Biochemist: What draws my eye on this target is a tryptophan near the end of its chain, a broad aromatic surface beside a helix that offers a methionine. The target is the siderophore-interacting protein C-terminal domain-containing protein from Brachybacterium, and the binder is a nanobody. Both are numbered sequentially along the chains shown, not by an antibody scheme.
Target sequence: MIARTPRHLLIGDEQDVSLLRMVLASFPEDAVGELLLELPNPECPPIPAPDGIALRPLPRAVGAPPGVRACMALGAWIDEWVLDEHASAKGHAIFVGMAGNPFVERWCEAMLGHHPQLHLHRPWRASAPQ
Starting binder sequence: QVQLQESGGGLVQAGGSLRLSCAASGTIPKIYIMGWYRQAPGKERELVAGINKRGWTEYADSVKGRFTISRDNAKNTVYLQMNSLKPEDTAVYYCAVLEFYNAENPGFFTYWGQGTQVTVSS

Here is the predicted structure of the unmutated complex.
């Protein structure tokens, strides 16, 4: 196990699929981590990625707003991989899609308020339309 | 750290064309995506187009069919060909690099140029 290889989390929904494909196609073959994809249906679109990046589809529960399942999974991932190691913020990279989702934005702001050392990268657009 | 220089902005009549260039220099990330954002007065900065090192492209719906992003394989330079320009395309256009794999400083980071003004008159 190489301590210098960062563990990546990429999280998004069905609207992020094209962006995630472009990002993951640029990853080196030895990248490790997870892709968490919240989906309205159980069908998972193909997203090519290095073997070390595990795609984990997150089916949206019936009637659940978009982003709820994703934020629960993000929180669990942070608890497991980041908060057990105080110095590990430099060893982890977190990409949070779902630009324009106000629940996700408020959730990320709250998480950063509790753990200001986290770097939760929001993609190409810093925030949703107001 | 990477430095981005945009060029090619200006004033153009509706229906006209412009070509923007963005040259990356300095300490260029090993693994990155380049793209173009724009910001009109009173509006949020929005994605226009992106391209990765393999040549994969993505576009905002509002520009599909009119704008083409391309890259020079030898020069770390991207271009945005903007055809059939409309007054709604008036904005400051920013070049951006998204870095997402750096063993020395892990994380996802966006680097911005200073912007170039595009003005489309009716």
């Amino acid at each position: 196990m190489i301590a210098r290889t960062p563990r990546h989390l990429l999280i998004g929904d069905e609207q992020d699929v094209s962006l995630l494909r472009m990002v993951l196609a640029s990853f080196p073959e030895d990248a490790v981590g997870e892709l968490l994809l919240e989906l309205p249906n159980p069908e998972c679109p193909p997203i090519p990625a290095p073997d070390g990046i595990a795609l984990r589809p997150l089916p949206r529960a019936v009637g659940a707003p978009p982003g709820v399942r994703a934020c629960m999974a993000l929180g669990a991932w942070i608890d497991e991989w980041v908060l057990d190691e105080h110095a590990s913020a430099k060893g982890h990279a977190i990409f949070v899609g779902m630009a324009g989702n106000p629940f996700v934005e408020r959730w990320c702001e709250a998480m950063l308020g509790h753990h200001p050392q986290l770097h939760l990268h929001r993609p190409w657009r810093a925030s949703a339309p107001q | 750290q990477v430095q981005l220089q945009e060029s090619g902005g200006g004033l153009v009549q509706a229906g006209g064309s412009l070509r923007l260039s963005c040259a990356a220099s300095g300490t260029i990330p090993k693994i990155y995506i380049m793209g173009w954002y724009r910001q009109a007065p009173g509006k949020e900065r929005e994605l226009v187009a992106g391209i990765n090192k393999r040549g994969w492209t993505e576009y905002a719906d509002s520009v599909k069919g009119r704008f083409t992003i391309s890259r020079d394989n030898a020069k770390n330079t991207v271009y945005l060909q903007m055809n059939s320009l409309k007054p709604e395309d008036t904005a400051v256009y920013y070049c951006a690099v998204l870095e997402f794999y750096n063993a020395e400083n892990p994380g996802f980071f966006t680097y911005w140029g200073q912007g170039t003004q595009v003005t489309v008159s009716s």

Structural biologist: The tryptophan is Trp124 and the methionine is Met22. In the starting model, the binder's framework residues Tyr37 and Leu47 lie against Trp124, CDR2 runs along the helix, and CDR3 reaches the strands, with Phe108 among His8, Phe27, Phe95 and their neighbors. All of this, structures and outcomes alike, is computed; no assay stands behind it.

Biochemist: First round, on the starting design: valine in place of Gly50. This CDR2 glycine only grazes the target's Met22 and Trp124. Is the substitution likely to make the binder stickier?

Structural biologist: No, likely unchanged; the prediction puts the two about level, so the starting design remains the incumbent. Val50 does rest on Met22, but the pose shifts and CDR3's Leu98 leaves the target's His121. The gain and the loss may simply offset each other.

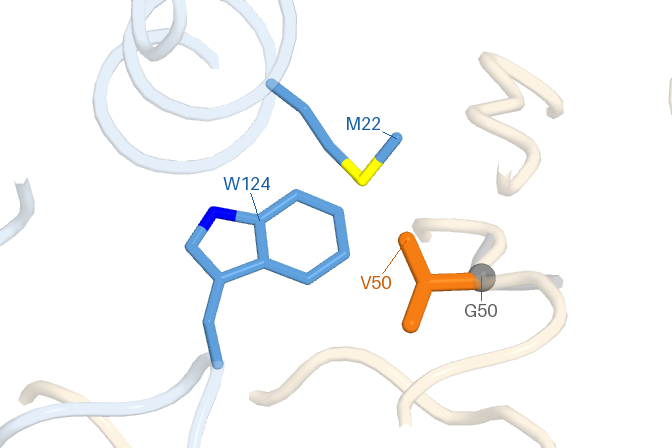
Close-up of valine in place of Gly50 with the target's Met22 and Trp124; the old side chain is gray, the new one orange and the target's residues blue. In every panel, a dashed line is a polar contact in that particular model; the description keeps to bonds found in a majority of the models.

Biochemist: Next, three substitutions together: valine in place of Trp56 in CDR2, and phenylalanine in place of Asn102 and glycine in place of Ala103 in CDR3. Trp56 covers the target's Arg21 and Ala25, while Asn102 and Ala103 have no steady contact. Tell me plainly, does the set help or harm binding?

Structural biologist: It helps, by a large predicted margin, and all three carry forward in a new incumbent. Phe102 now sits among the target's His8, Phe27, Pro28 and Ala31, while Val56 keeps only a light touch on Ala25 and Gly103 one on Pro6. An aromatic ring suits that greasy patch better than an amide, which may account for much of the gain, but the three were never separated.

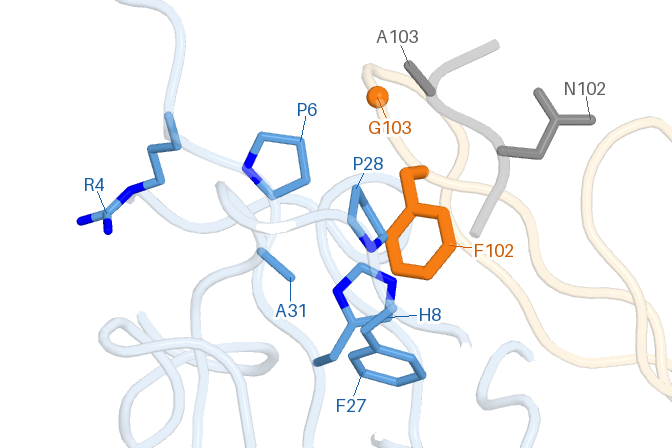
Close-up of phenylalanine in place of Asn102 and glycine in place of Ala103, with the target's Arg4, Pro6, His8, Phe27, Pro28 and Ala31.

Biochemist: On that incumbent, glutamine in place of Gly50, isoleucine in place of Glu104 and asparagine in place of Tyr111. Gly50 grazes Met22, Glu104 brushes the target's Pro6 and Gly91, and Tyr111 touches nothing steadily. Up, down or flat?

Structural biologist: Down, plainly, in the predictions, so the incumbent stays. Gln50 reaches Met22, but Ile104 and Asn111 find no steady partner. Elsewhere, the binder's Glu58 comes away from Met22, Phe100 from Ser26, and Tyr101 loses its backbone hydrogen bond to His8. Those losses probably outweigh one new contact, though no single substitution can be blamed.

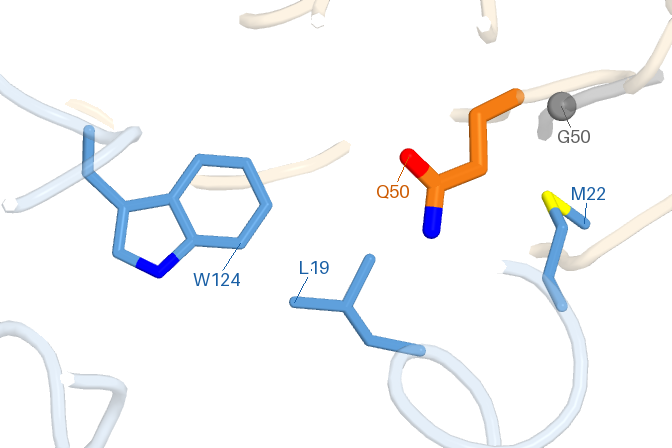
Close-up of glutamine in place of Gly50, with the target's Leu19, Met22 and Trp124.

Biochemist: Now a single substitution in CDR3: isoleucine in place of Phe100, which lies against the target's Val23, Ser26 and Phe27. Does that look like a gain or a loss for binding, in your view?

Structural biologist: Seemingly a gain, and a plain one by prediction; Ile100 enters the incumbent. It keeps Phe27 but gives up Val23 and Ser26, while the framework's Trp112 picks up the target's Ala126. Fewer direct contacts don't explain an improvement. Perhaps a smaller greasy side chain simply fits better beside Phe27.

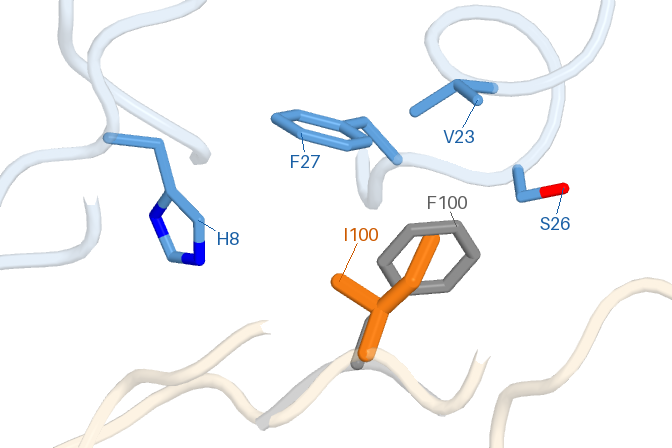
Close-up of isoleucine in place of Phe100, with the target's His8, Val23, Ser26 and Phe27.

Biochemist: Back to CDR2: asparagine in place of Lys53, a residue with no steady contact. Would it tighten or loosen the grip on the target?

Structural biologist: Tighten it, plainly, according to the predictions, and Asn53 joins the incumbent. It just reaches the target's Ser26. Next door, Asn52 trades its hydrogen bond with Ser26 for simple packing against it. A shorter, uncharged polar side chain may sit more easily beside a serine, but the contact changes are small for the result.

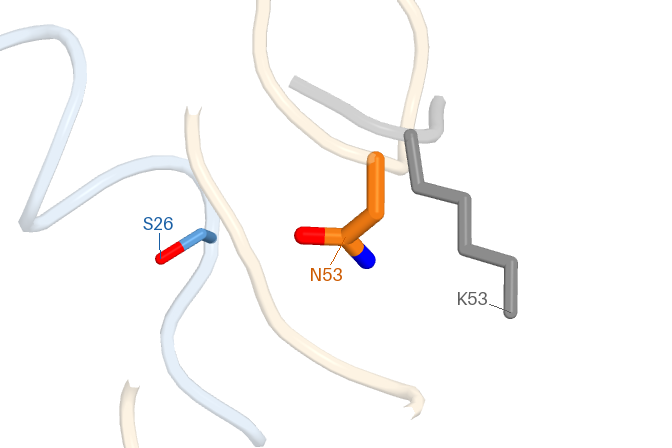
Close-up of asparagine in place of Lys53, with the target's Ser26.

Biochemist: Arginine in place of Pro106, then. That CDR3 proline rests on the target's Pro6, Gly91 and His92. Is the binder likely to be stickier with it?

Structural biologist: No, likely less sticky, by a plain margin, and Pro106 stays. Oddly, Arg106 keeps all three contacts, adds His8 and Ala93, and hydrogen bonds to His8 and to the backbone of Gly91. Phe102 does slip off Ala31, but the contacts don't really explain the drop.

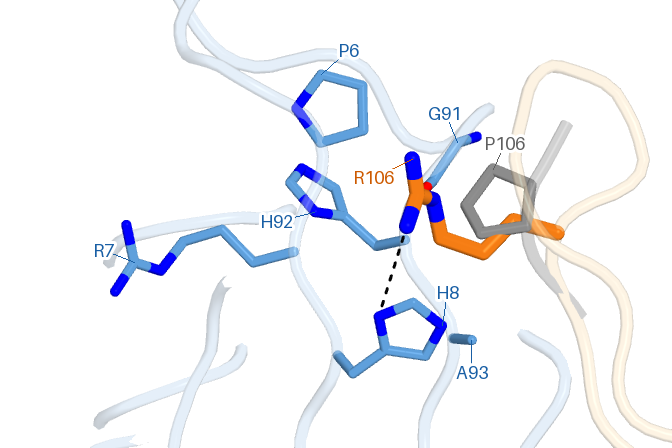
Close-up of arginine in place of Pro106, with the target's Pro6, Arg7, His8, Gly91, His92 and Ala93.

Biochemist: Position 50 again, alone this time: methionine in place of Gly50, which still only grazes Met22. Plainly, help or harm?

Structural biologist: Harm, expected to be plain though not drastic; the incumbent holds. Met50 lies against the target's Leu19 and Met22, a good greasy match in itself. But Asn52 loses its hydrogen bond to the backbone of Met22, and the framework's Glu44 and Trp112 lose contacts too. The likely reading is that the new packing doesn't repay what its neighbors give up.

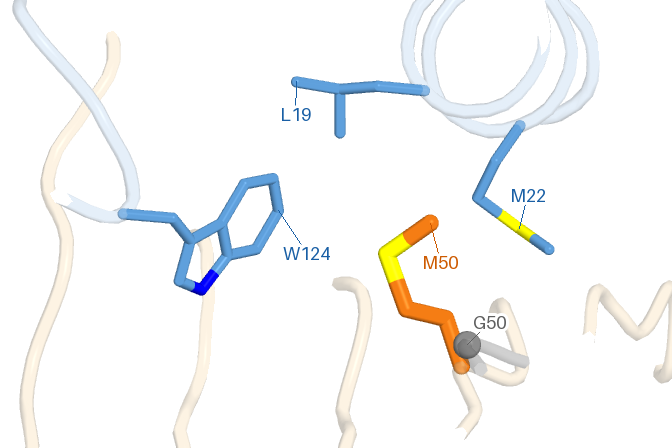
Close-up of methionine in place of Gly50, with the target's Leu19, Met22 and Trp124.

Biochemist: Three at once: tyrosine in place of Gly50, tryptophan in place of Ile100 and valine in place of Pro106. The glycine grazes Met22, the isoleucine lies on Phe27, and the proline covers Pro6, Gly91 and His92. Up, down or flat?

Structural biologist: Down, and by a large predicted margin, so none is kept. Yet each new side chain finds partners: Tyr50 meets Leu19 and Met22, Trp100 meets His8, Phe27 and Ala93, and Val106 meets Pro6, His92 and Ala93. Again Asn52 loses its hydrogen bond to Met22's backbone, and its contact with Ser26 as well. That may be part of the cost; the trio can't be untangled.

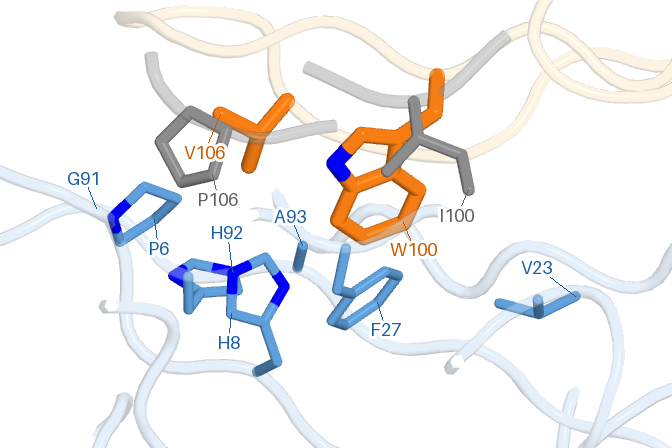
Close-up of valine in place of Pro106 and tryptophan in place of Ile100, with the target's Pro6, His8, Val23, Phe27, Gly91, His92 and Ala93.

Biochemist: Aspartate in place of Pro106, by itself. The proline still has Pro6, Gly91 and His92 beneath it. Gain or loss, would you say?

Structural biologist: Seemingly a loss, and a large one in the modelled ranking; the incumbent is unchanged. Asp106 has no steady contact at all. Tyr101 also loses its backbone hydrogen bond to His8, and Phe102 leaves Ala31. A small charged side chain is probably a poor substitute for proline's greasy surface here.

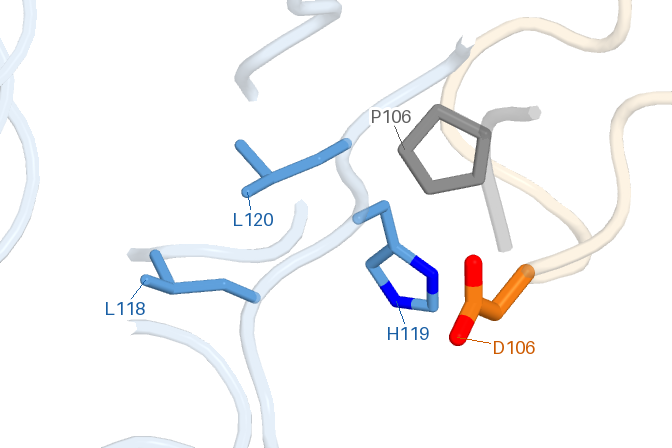
Close-up of aspartate in place of Pro106, the old binder laid onto the new pose, with the target's Leu118, His119 and Leu120.

Biochemist: Another trio: asparagine in place of Glu58, asparagine in place of Phe102 and tyrosine in place of Phe109. Glu58 lies on the target's Ser18 and Met22, Phe102 on His8, Phe27, Pro28 and Ala31, and Phe109 brushes His121. Would these tighten or loosen the grip?

Structural biologist: Loosen it, by a wide predicted margin, so all three are dropped. Asn58 does well on paper, hydrogen bonding to Ser18 and to the backbone of Leu19, and Tyr109 settles on His119 and Ser127. Asn102, though, touches nothing steadily. Losing that aromatic contact is a plausible cause, but the trio doesn't isolate it.

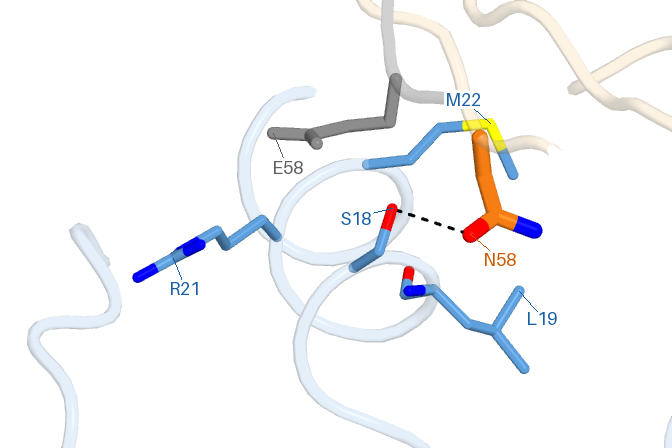
Close-up of asparagine in place of Glu58, with the target's Ser18, Leu19, Arg21 and Met22.

Biochemist: Threonine in place of Ile51, then, in CDR2. The isoleucine only skims Met22. Is the binder likely to be stickier?

Structural biologist: Yes, likely stickier, by a plain margin, and Thr51 enters the incumbent. Its own contact is the same light touch on Met22. Around it, Arg45 reaches Trp124, Leu47 reaches Ser18 and Ile100 reaches Val23, while Phe102 leaves Ala31 and Trp112 leaves Ala126. Nothing at position 51 itself explains the gain.

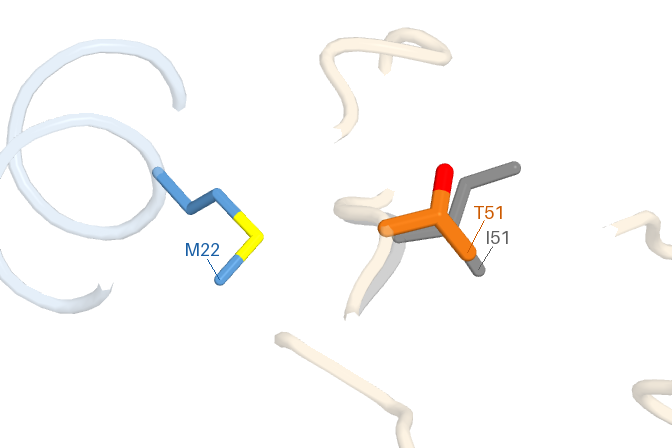
Close-up of threonine in place of Ile51, with the target's Met22.

Biochemist: Three in CDR3: phenylalanine in place of Leu98, glutamate in place of Pro106 and histidine in place of Phe108. Leu98 skims Val23, Phe95 and His121; Pro106 rests on Gly91 and His92; Phe108 is surrounded by His8, Leu10, Phe27, Ala93, Ile94, Phe95 and His121. Help or harm, plainly?

Structural biologist: Harm, and the predicted drop is large; the incumbent stands. Phe98 gains Val23, Phe95 and Pro123, but Glu106 only brushes His119 and His108 has no steady contact. Histidine is more polar than phenylalanine, so it probably suits that greasy pocket less well, though the other two changes may share the blame.

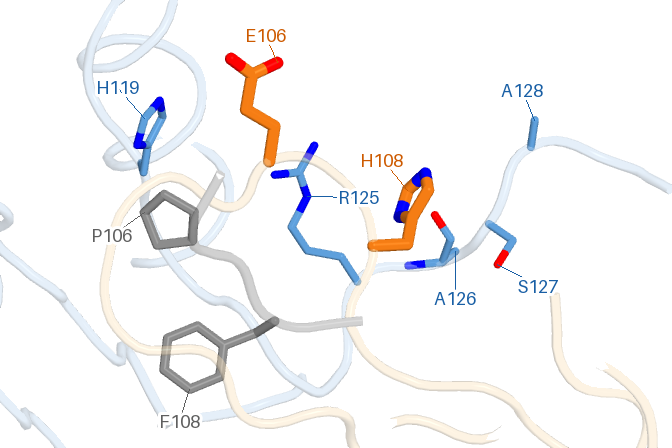
Close-up of histidine in place of Phe108 and glutamate in place of Pro106, the old binder laid onto the new pose, with the target's His119, Arg125, Ala126, Ser127 and Ala128.

Biochemist: Aspartate in place of Gly50, aspartate in place of Glu104 and tryptophan in place of Phe108. Gly50 grazes Met22, Glu104 brushes Gly91, and Phe108 fills the same pocket as before. Up, down or flat?

Structural biologist: Down, by a large predicted margin, and the incumbent remains. The model doesn't settle on a trustworthy placement for this variant, so there are no new contacts to interpret. Tryptophan's greater bulk might crowd the pocket, but that is a guess, and the two aspartates are equally open to suspicion.

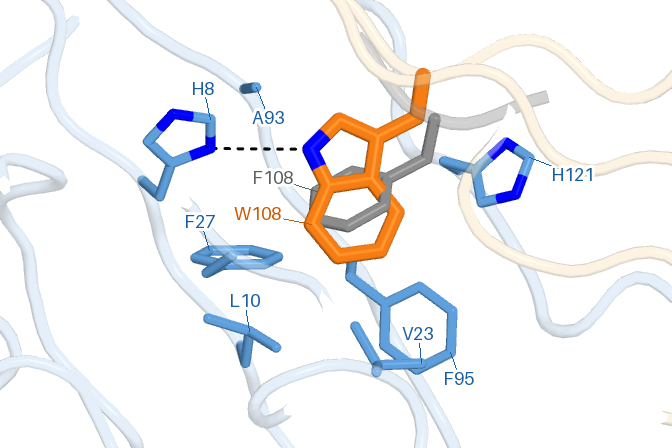
Close-up of tryptophan in place of Phe108, with the target's His8, Leu10, Val23, Phe27, Ala93, Phe95 and His121.

Biochemist: Methionine in place of Asn52, alone. The asparagine hydrogen bonds to the backbone of Met22 and lies against Ser26. A gain or a loss?

Structural biologist: Seemingly a loss, and a large one by prediction, so Asn52 stays. Met52 covers Ala25 and Ser26 but cannot replace the hydrogen bond, and the neighboring Arg54 loses its own to the backbone of Ala25. Trading polar partners for grease is the likely fault.

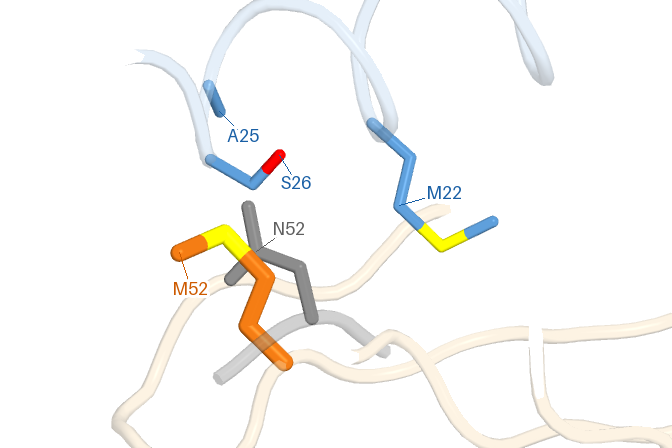
Close-up of methionine in place of Asn52, with the target's Met22, Ala25 and Ser26.

Biochemist: Asparagine in place of Gly50, also alone, with the glycine still grazing Met22. Tighten or loosen?

Structural biologist: Loosen it, plainly, the predictions suggest; Gly50 is retained. Asn50 makes only light contact with Leu19 and Met22. Asn52 again gives up its hydrogen bond to Met22's backbone, while Arg45 leaves Trp124 and Leu47 leaves Ser18. Those losses probably matter more than the new touches.

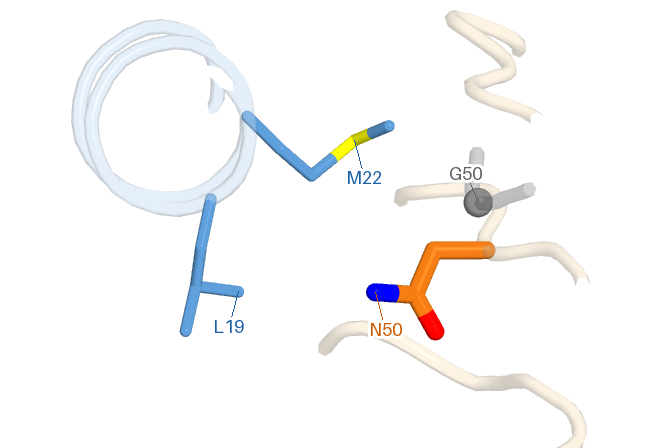
Close-up of asparagine in place of Gly50, with the target's Leu19 and Met22.

Biochemist: And proline in place of Glu58? The glutamate hydrogen bonds to Ser18 and lies along Ser18, Arg21 and Met22. Stickier?

Structural biologist: No, likely less sticky, by a plain margin, and Glu58 is kept. Pro58 still covers Ser18 and Met22, but the hydrogen bond and the contact with Arg21 are gone. Proline has no charge to offer an arginine, which probably contributes.

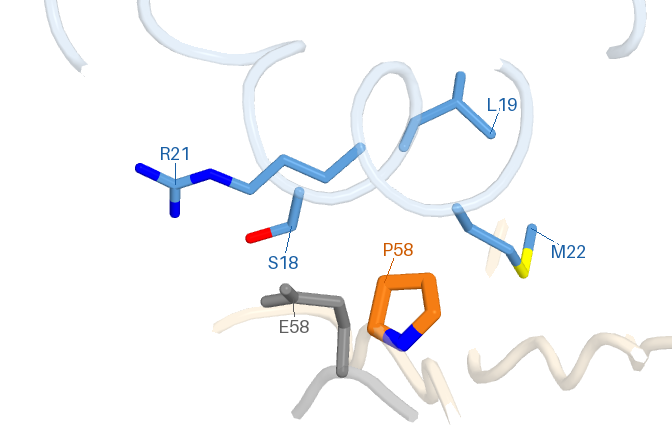
Close-up of proline in place of Glu58, with the target's Ser18, Leu19, Arg21 and Met22.

Biochemist: So which design stands at the end?

Structural biologist: The incumbent from the threonine 51 round, predicted to be far better than the start. It carries Thr51, Asn53, Val56, Ile100, Phe102 and Gly103.
Final binder sequence: QVQLQESGGGLVQAGGSLRLSCAASGTIPKIYIMGWYRQAPGKERELVAGTNNRGVTEYADSVKGRFTISRDNAKNTVYLQMNSLKPEDTAVYYCAVLEIYFGENPGFFTYWGQGTQVTVSS

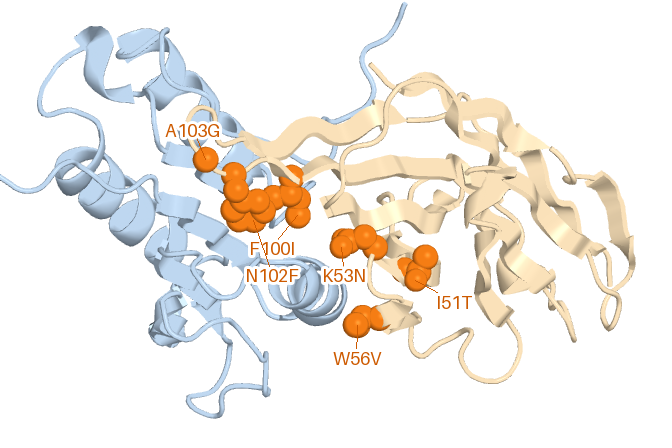
The whole final complex, target pale blue and binder pale orange, with the side chains that differ from the start as orange spheres.

Biochemist: What, then, does this target want from a binder?

Structural biologist: The predictions favor a greasy CDR3 over the strands and Phe27. Phe108 fills the pocket, and both replacements fared badly, though always in company. Phe102 looks valuable on His8, Phe27 and Pro28, again from grouped changes. At 100, isoleucine beats phenylalanine outright. At 106, proline is favored: arginine and aspartate each lose alone, so charge is best avoided there.

Biochemist: And along the helix?

Structural biologist: Polar side chains that meet it precisely. Asn52 should keep its hydrogen bond to Met22's backbone, and Glu58 its place by Ser18 and Arg21. Position 50 is best left as glycine: valine was neutral in the starting design, while methionine and asparagine each cost binding by prediction. Asn53 and Thr51 are favored too, for reasons the contacts leave unclear. Around Trp124, Tyr37, Arg45 and Trp112 provide the cover, but none of them was varied, so their worth is untested even in the model.